Student: A tryptophan sits between a phenylalanine and an isoleucine on one strand of our target, a DUF1653 domain-containing protein from Betaproteobacteria.

The target sequence is: MSKLETPTMPKMADADDGLFKPGSKLRHIKTGGFYKVVLLANVEANLEPAYVYESLQSHDFWIRPKAEMEDGRFELVNA

The starting nanobody is: QVQLQESGGGLVQPGGSLRLSCAASGFMPNLIGESWVRQAPGEGREWVSYISSDGSYIYYADSVKGRFTIARDNVKNTLYLLMDSLKSDDTAVYYCARLHILGPGGLVYKVKAVWGQGTQVTVSS

Modelled complex:
Amino acid sequence: MSKLETPTMPKMADADDGLFKPGSKLRHIKTGGFYKVVLLANVEANLEPAYVYESLQSHDFWIRPKAEMEDGRFELVNA
Amino acid sequence: QVQLQESGGGLVQPGGSLRLSCAASGFMPNLIGESWVRQAPGEGREWVSYISSDGSYIYYADSVKGRFTIARDNVKNTLYLLMDSLKSDDTAVYYCARLHILGPGGLVYKVKAVWGQGTQVTVSS
């Protein structure tokens, strides 16, 4: 069995501080499009938090900075 | 291109353990991170765990925290999910997924999710 390598210290707070939890459904207010939050992650290149999310119509995936995602352009759709 | 293949699923009793593997072959640039995603019959996809490409960030869904561990073997290019204290609610097909940035798509960047074929985990007495 090969040796497993697990990070010793994950960066916890940034992903758990998001306004939108993984699995949340969102509606883009201007376009009316529906999306599902995949996760909040730190993008390695700049260490900035960003949401990965999926369009529920096209099933394309996108990444957008946390601050932009949470600026009021999306509303939570709890069914 | 990158291809992903899961293995290690099976039938276990509640309280049991399994180790899932996801072997990656090929190459695709701009990897954000690697994840395990599960789907039970009649349910939507649940992102169970994620590890960023540099290993600096790890996420676990609340439903699995303390029971599941994500790990990566960079020599074998293989991602693992170590599952302990399994419950019937953990029954699902488990997929590994890689997320890659493709480039601009209007005001945001497009992401490609590359999926494996899935491995069945069944927790039953």

How does the binder meet that strand?

Tutor: Its CDR3 loop runs alongside target Phe61, Trp62 and Ile63, while CDR2 lies against target Leu39 and Ala41. Numbering is sequential along each chain, with no antibody scheme. All structures and binding changes here are computed predictions, not laboratory measurements.

Student: Binder Gly55 in CDR2 has no lasting contact, and Lys110 in CDR3 rests on target Trp62. Is Gly55Met+Lys110His worth making?

Tutor: Probably not; binding is predicted to fall sharply. No reliable bound arrangement emerges, and the two mutations' effects cannot be separated.

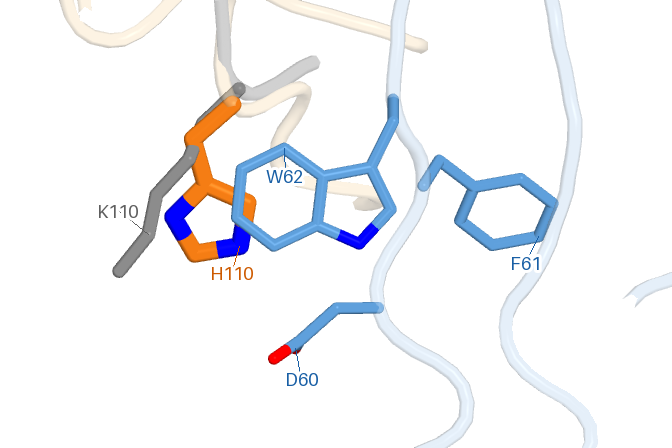
Lys110His, with the old side chain gray, the new one orange, and target Asp60, Phe61 and Trp62 blue. Here and below, any dashes link polar atoms that lie close in one sampled model; only those that persist from model to model count as bonds in the text.

Student: Binder Ile32 in CDR1 grazes target Ile63, whose backbone hydrogen-bonds with that of CDR3's Tyr109. Does Ile32Asn+Tyr109Trp hurt or help?

Tutor: It hurts predicted binding badly, leaving the binder's placement uncertain. Added polarity at 32 or bulk at 109 could be responsible.

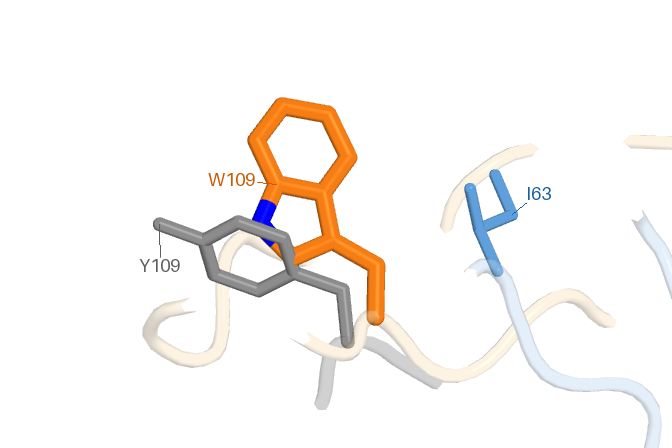
Tyr109Trp beside target Ile63.

Student: In CDR3, Lys110 meets target Trp62 and Ala113 meets target Phe61. After Lys110Ile+Ala113Leu, does the binder attach better?

Tutor: No, it is expected to attach far less well, with no dependable contacts. Either branched replacement might fit poorly against those rings.

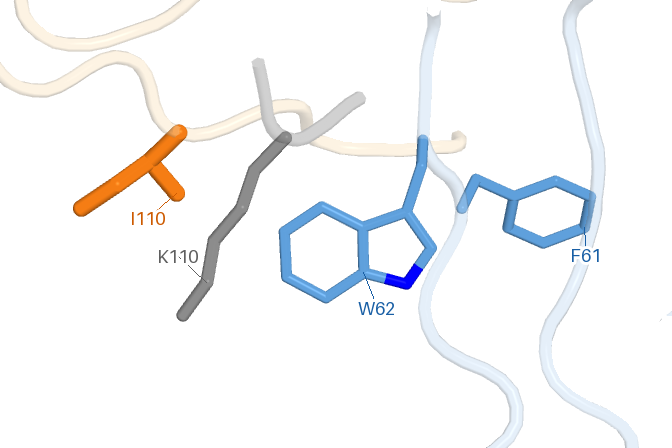
Lys110Ile overlaid on the parent's pose, with target Phe61 and Trp62.

Student: CDR2's Tyr59 touches target Pro22. CDR3's Val111 nestles against target Phe61, Trp62 and Ile63, pairing backbones with Phe61. Does Tyr59Trp+Val111Thr weaken or strengthen association?

Tutor: It greatly weakens the modelled association, and no clear complex forms. Threonine keeps valine's shape but brings a hydroxyl to a greasy patch, which may be costly, though the larger ring at 59 could also matter.

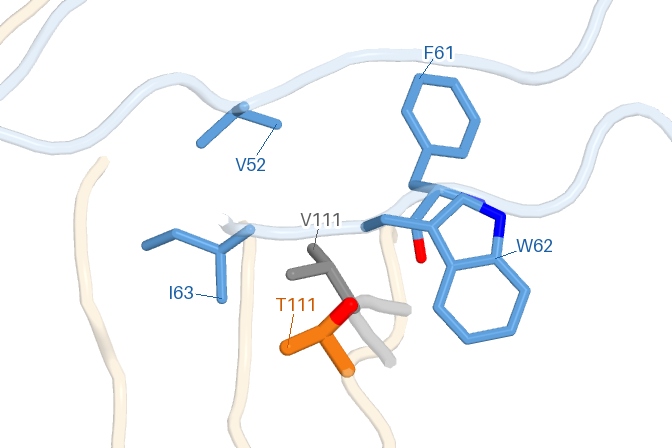
Val111Thr overlaid on the parent's pose, with target Val52, Phe61, Trp62 and Ile63.

Student: Lys110Trp changes only the lysine lying on target Trp62. Is this variant a poorer binder than the parent sequence?

Tutor: Yes, it is predicted to be far poorer, with no settled position. Lysine's flexible chain can lie along an aromatic face while keeping its charge exposed, a role tryptophan presumably cannot fill.

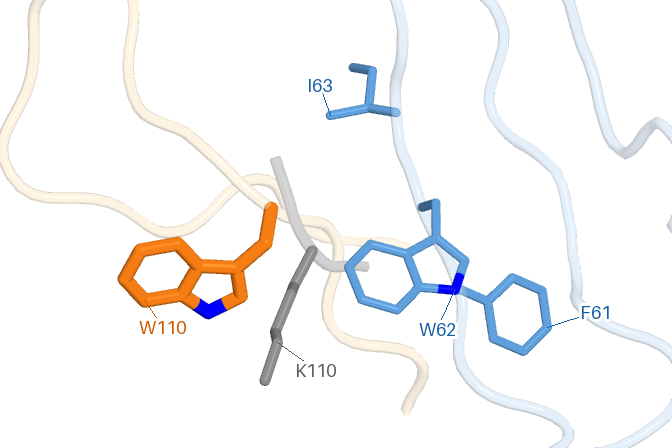
Lys110Trp with target Phe61, Trp62 and Ile63.

Student: What about Val111Lys, replacing the valine against target Phe61, Trp62 and Ile63? Worth it?

Tutor: Probably not; a large loss of binding is predicted. The geometry is unresolved, but burying a charge among hydrophobic residues is a likely penalty.

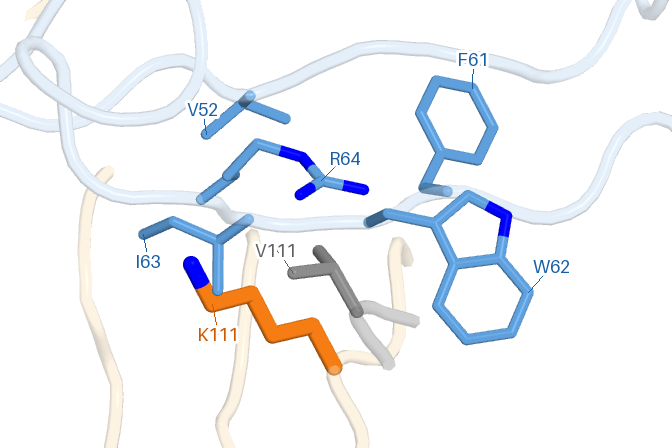
Val111Lys superimposed on the parent's pose, with target Val52 and Phe61 through Arg64.

Student: Val111Phe keeps that same contact with the target strand hydrophobic. Does it hurt or help?

Tutor: It hurts severely in the prediction, and the binder finds no convincing fit. Hydrophobicity alone seems insufficient: a ring may be too large to let the backbones pair.

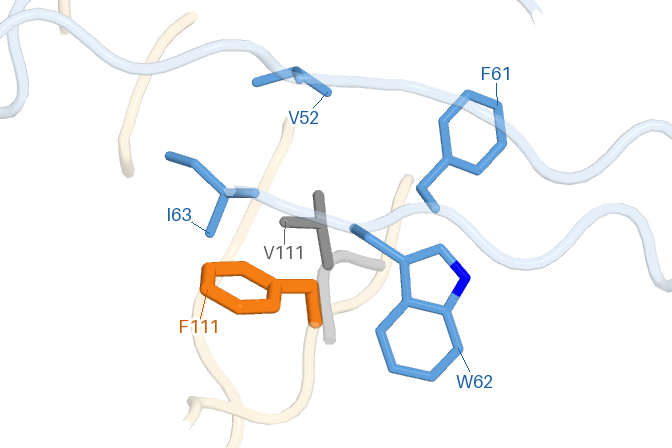
Val111Phe superimposed on the parent's pose, with target Val52 and Phe61 through Ile63.

Student: CDR2's Ser56 has no regular partner, while binder Tyr109 pairs backbones with target Ile63. Does Ser56Met+Tyr109Val attach better?

Tutor: No, computed attachment is much worse, without a trustworthy structure. Valine can make the same backbone bond, so the old contacts do not explain this.

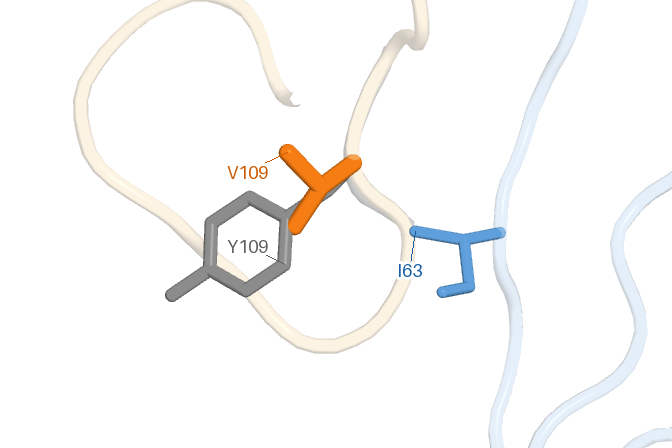
Tyr109Val beside target Ile63.

Student: In CDR3, Gly105 brushes target Trp62 and Lys110 leans on it. Does Gly105Ile+Lys110Ile weaken or strengthen association?

Tutor: It weakens predicted association greatly, leaving the interface undefined. Losing the lysine is a plausible cause, although replacing glycine could also restrict the loop's turn.

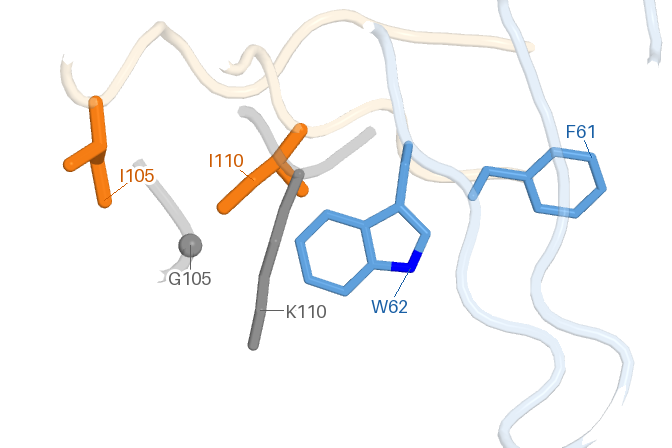
Gly105Ile+Lys110Ile with target Phe61 and Trp62.

Student: CDR2's Ile51 makes no consistent target contact, whereas binder Val111 sits against the Trp62 strand. Is Ile51Phe+Val111Thr a poorer binder?

Tutor: Yes, a far poorer one is expected, and its placement is unreliable. Threonine at 111 is again suspect, but again it is not isolated.

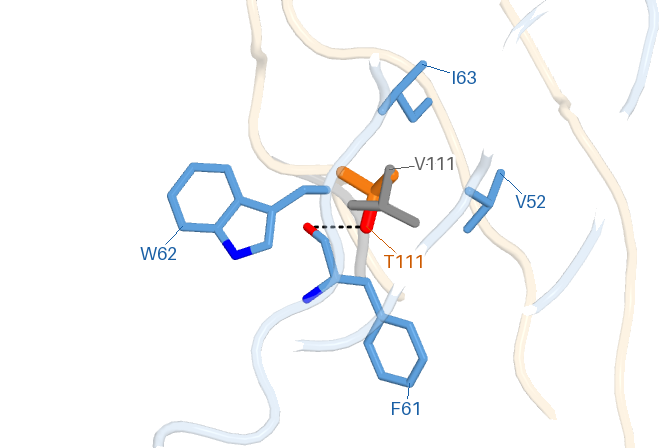
Val111Thr with target Val52, Phe61, Trp62 and Ile63.

Student: Ser56Asp replaces a binder serine that lacks a stable target contact. Is it worthwhile?

Tutor: Probably not; predicted binding drops steeply, with no credible complex. The contacts offer no explanation, so an apparently idle position is not necessarily free to change.

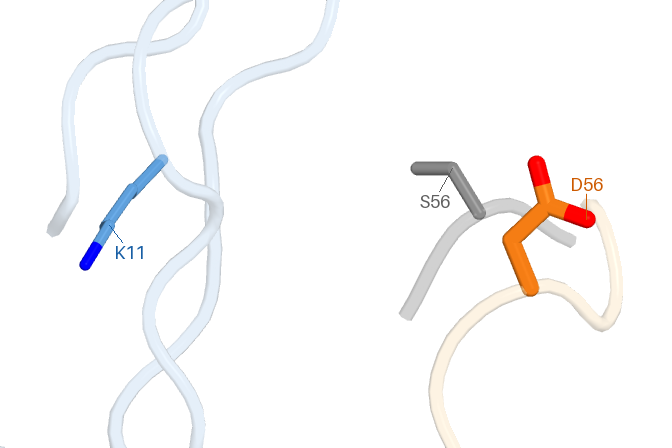
Ser56Asp with target Lys11.

Student: In CDR3, Leu99 presses against target Val52, and Tyr109 bonds to the backbone of target Ile63. Does Leu99Gly+Tyr109Trp hurt or help?

Tutor: It hurts modelled binding heavily, and no firm arrangement appears. Glycine removes a hydrophobic side chain and may loosen the loop, but the tryptophan could contribute too.

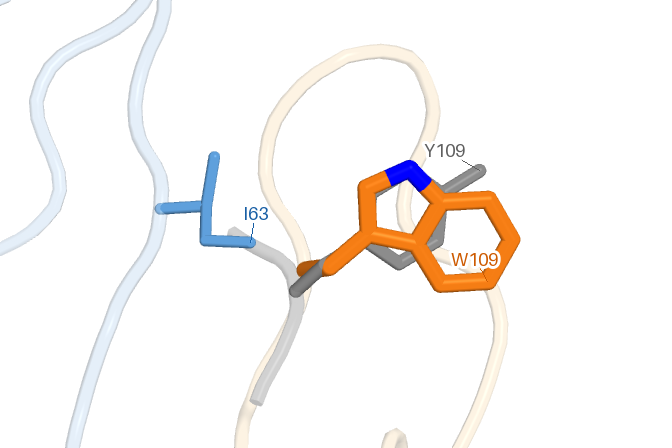
Tyr109Trp with target Ile63.

Student: Binder Ile32 skims target Ile63, and binder Val111 contacts target Phe61 through Ile63. After Ile32Tyr+Val111Trp, is attachment better?

Tutor: No, it is predicted to be far worse, with the contacts left uncertain. Crowding at 111 would agree with Val111Phe, though Ile32Tyr cannot be cleared.

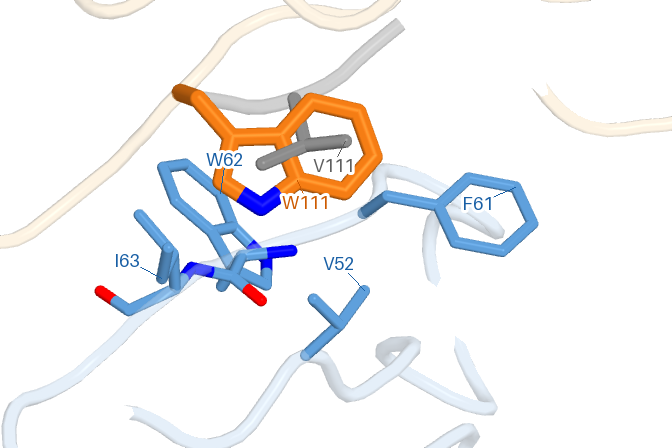
Val111Trp with target Val52, Phe61, Trp62 and Ile63.

Student: The parent sequence is still the start, where CDR2's Asp54 just reaches target Glu44 and CDR3's Leu107 has no lasting partner. Does Asp54Arg+Leu107Ser weaken or strengthen association?

Tutor: It strengthens predicted association, and this variant becomes the parent sequence. The binder shifts. Its Arg54 lies against target Glu44 with a hydrogen bond involving backbone, and its Ser107 hydrogen-bonds to target Glu68. Binder Ser52 and Gly55 also gain hydrogen bonds to Glu44. Removing a negative charge near one glutamate and offering a hydroxyl to the other may both help, but neither mutation can take sole credit.

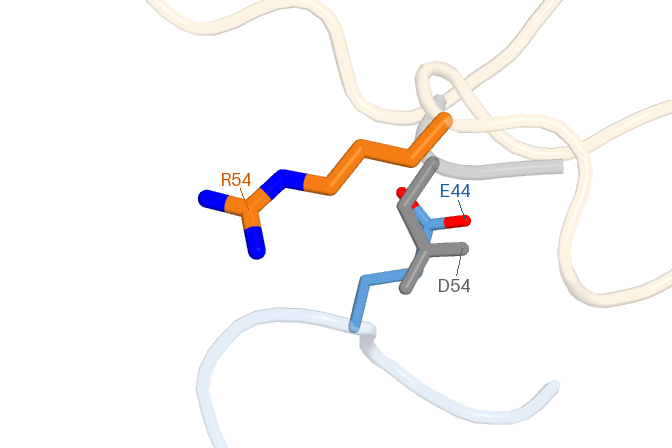
Asp54Arg beside target Glu44.

Student: Binder Tyr109 now rests against target Ile63 as well as pairing with its backbone. Is Tyr109Asn a poorer binder than this parent?

Tutor: No, it is predicted to be better, and the mutation is carried forward. Asn109 keeps the backbone bond but gives up the packing. Elsewhere, binder Ile58 meets target Pro10, binder Tyr59 meets target Ala13, and binder Asp62 is no longer close to the like charge of target Asp16. The ring seems dispensable, and asparagine may let the binder settle more comfortably.

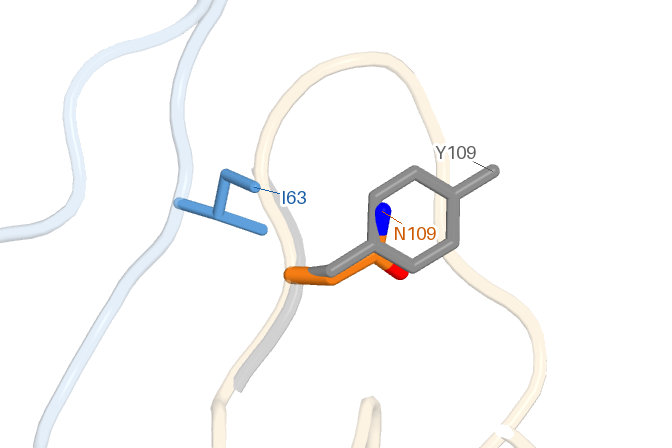
Tyr109Asn beside target Ile63.

Student: Binder Gly55 now has a backbone hydrogen bond to target Glu44, and binder Ala113 touches target Phe61. Is Gly55Ser+Ala113Val worth it?

Tutor: Probably, yes. A gain in binding is predicted, and both mutations stay. Ser55 loses that bond and only brushes target Pro10 and Glu44, while Val113 remains against Phe61. Valine may cover the ring more fully, though its contribution is not isolated.

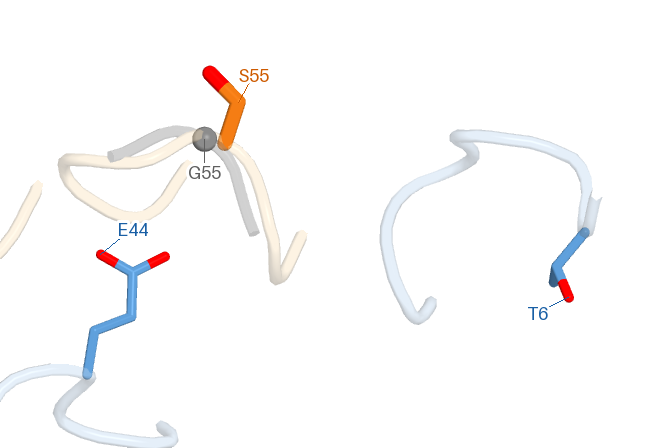
Gly55Ser with target Thr6 and Glu44.

Student: Which design is best overall?

Tutor: The one carrying Asp54Arg+Gly55Ser+Leu107Ser+Tyr109Asn+Ala113Val, which has a confidently modelled interface and far better predicted binding than the start.

Its sequence is: QVQLQESGGGLVQPGGSLRLSCAASGFMPNLIGESWVRQAPGEGREWVSYISSRSSYIYYADSVKGRFTIARDNVKNTLYLLMDSLKSDDTAVYYCARLHILGPGGSVNKVKVVWGQGTQVTVSS

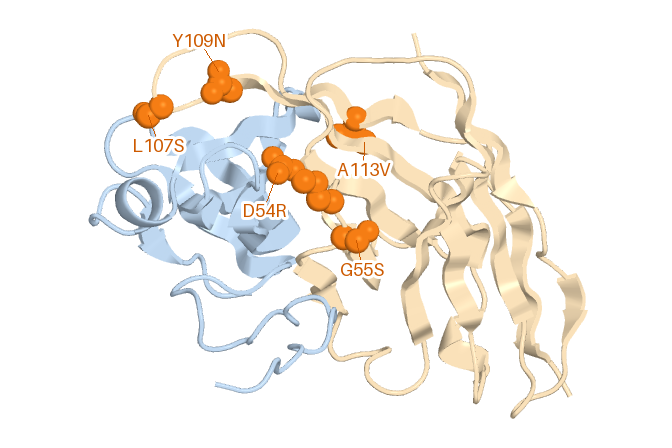
The final complex, with the target pale blue, the binder pale orange and side chains differing from the start as orange spheres.

Student: What does this target want from a binder?

Tutor: The predictions favor a CDR3 whose positions 109 and 111 pair backbones with target Ile63 and Phe61. Asparagine suits 109, compact hydrophobic valine suits 111, and lysine suits 110, where in the final model it covers target Trp62 and forms a salt bridge with target Asp60. Around them, binder Leu99 meets target Val52, and binder Trp47, Val113 and Trp115 gather on target Phe61.

They also favor hydrogen-bond donors facing the target's glutamates: Ser107 for Glu68, and Ser52, Ser53, Arg54 and Ser56 for Glu44. Avoid charge or aromatic bulk at binder position 111, tryptophan at 110 and aspartate at 56. Threonine at 111, histidine or isoleucine at 110, and tryptophan or valine at 109 also look unfavorable, though only on the evidence of paired mutations.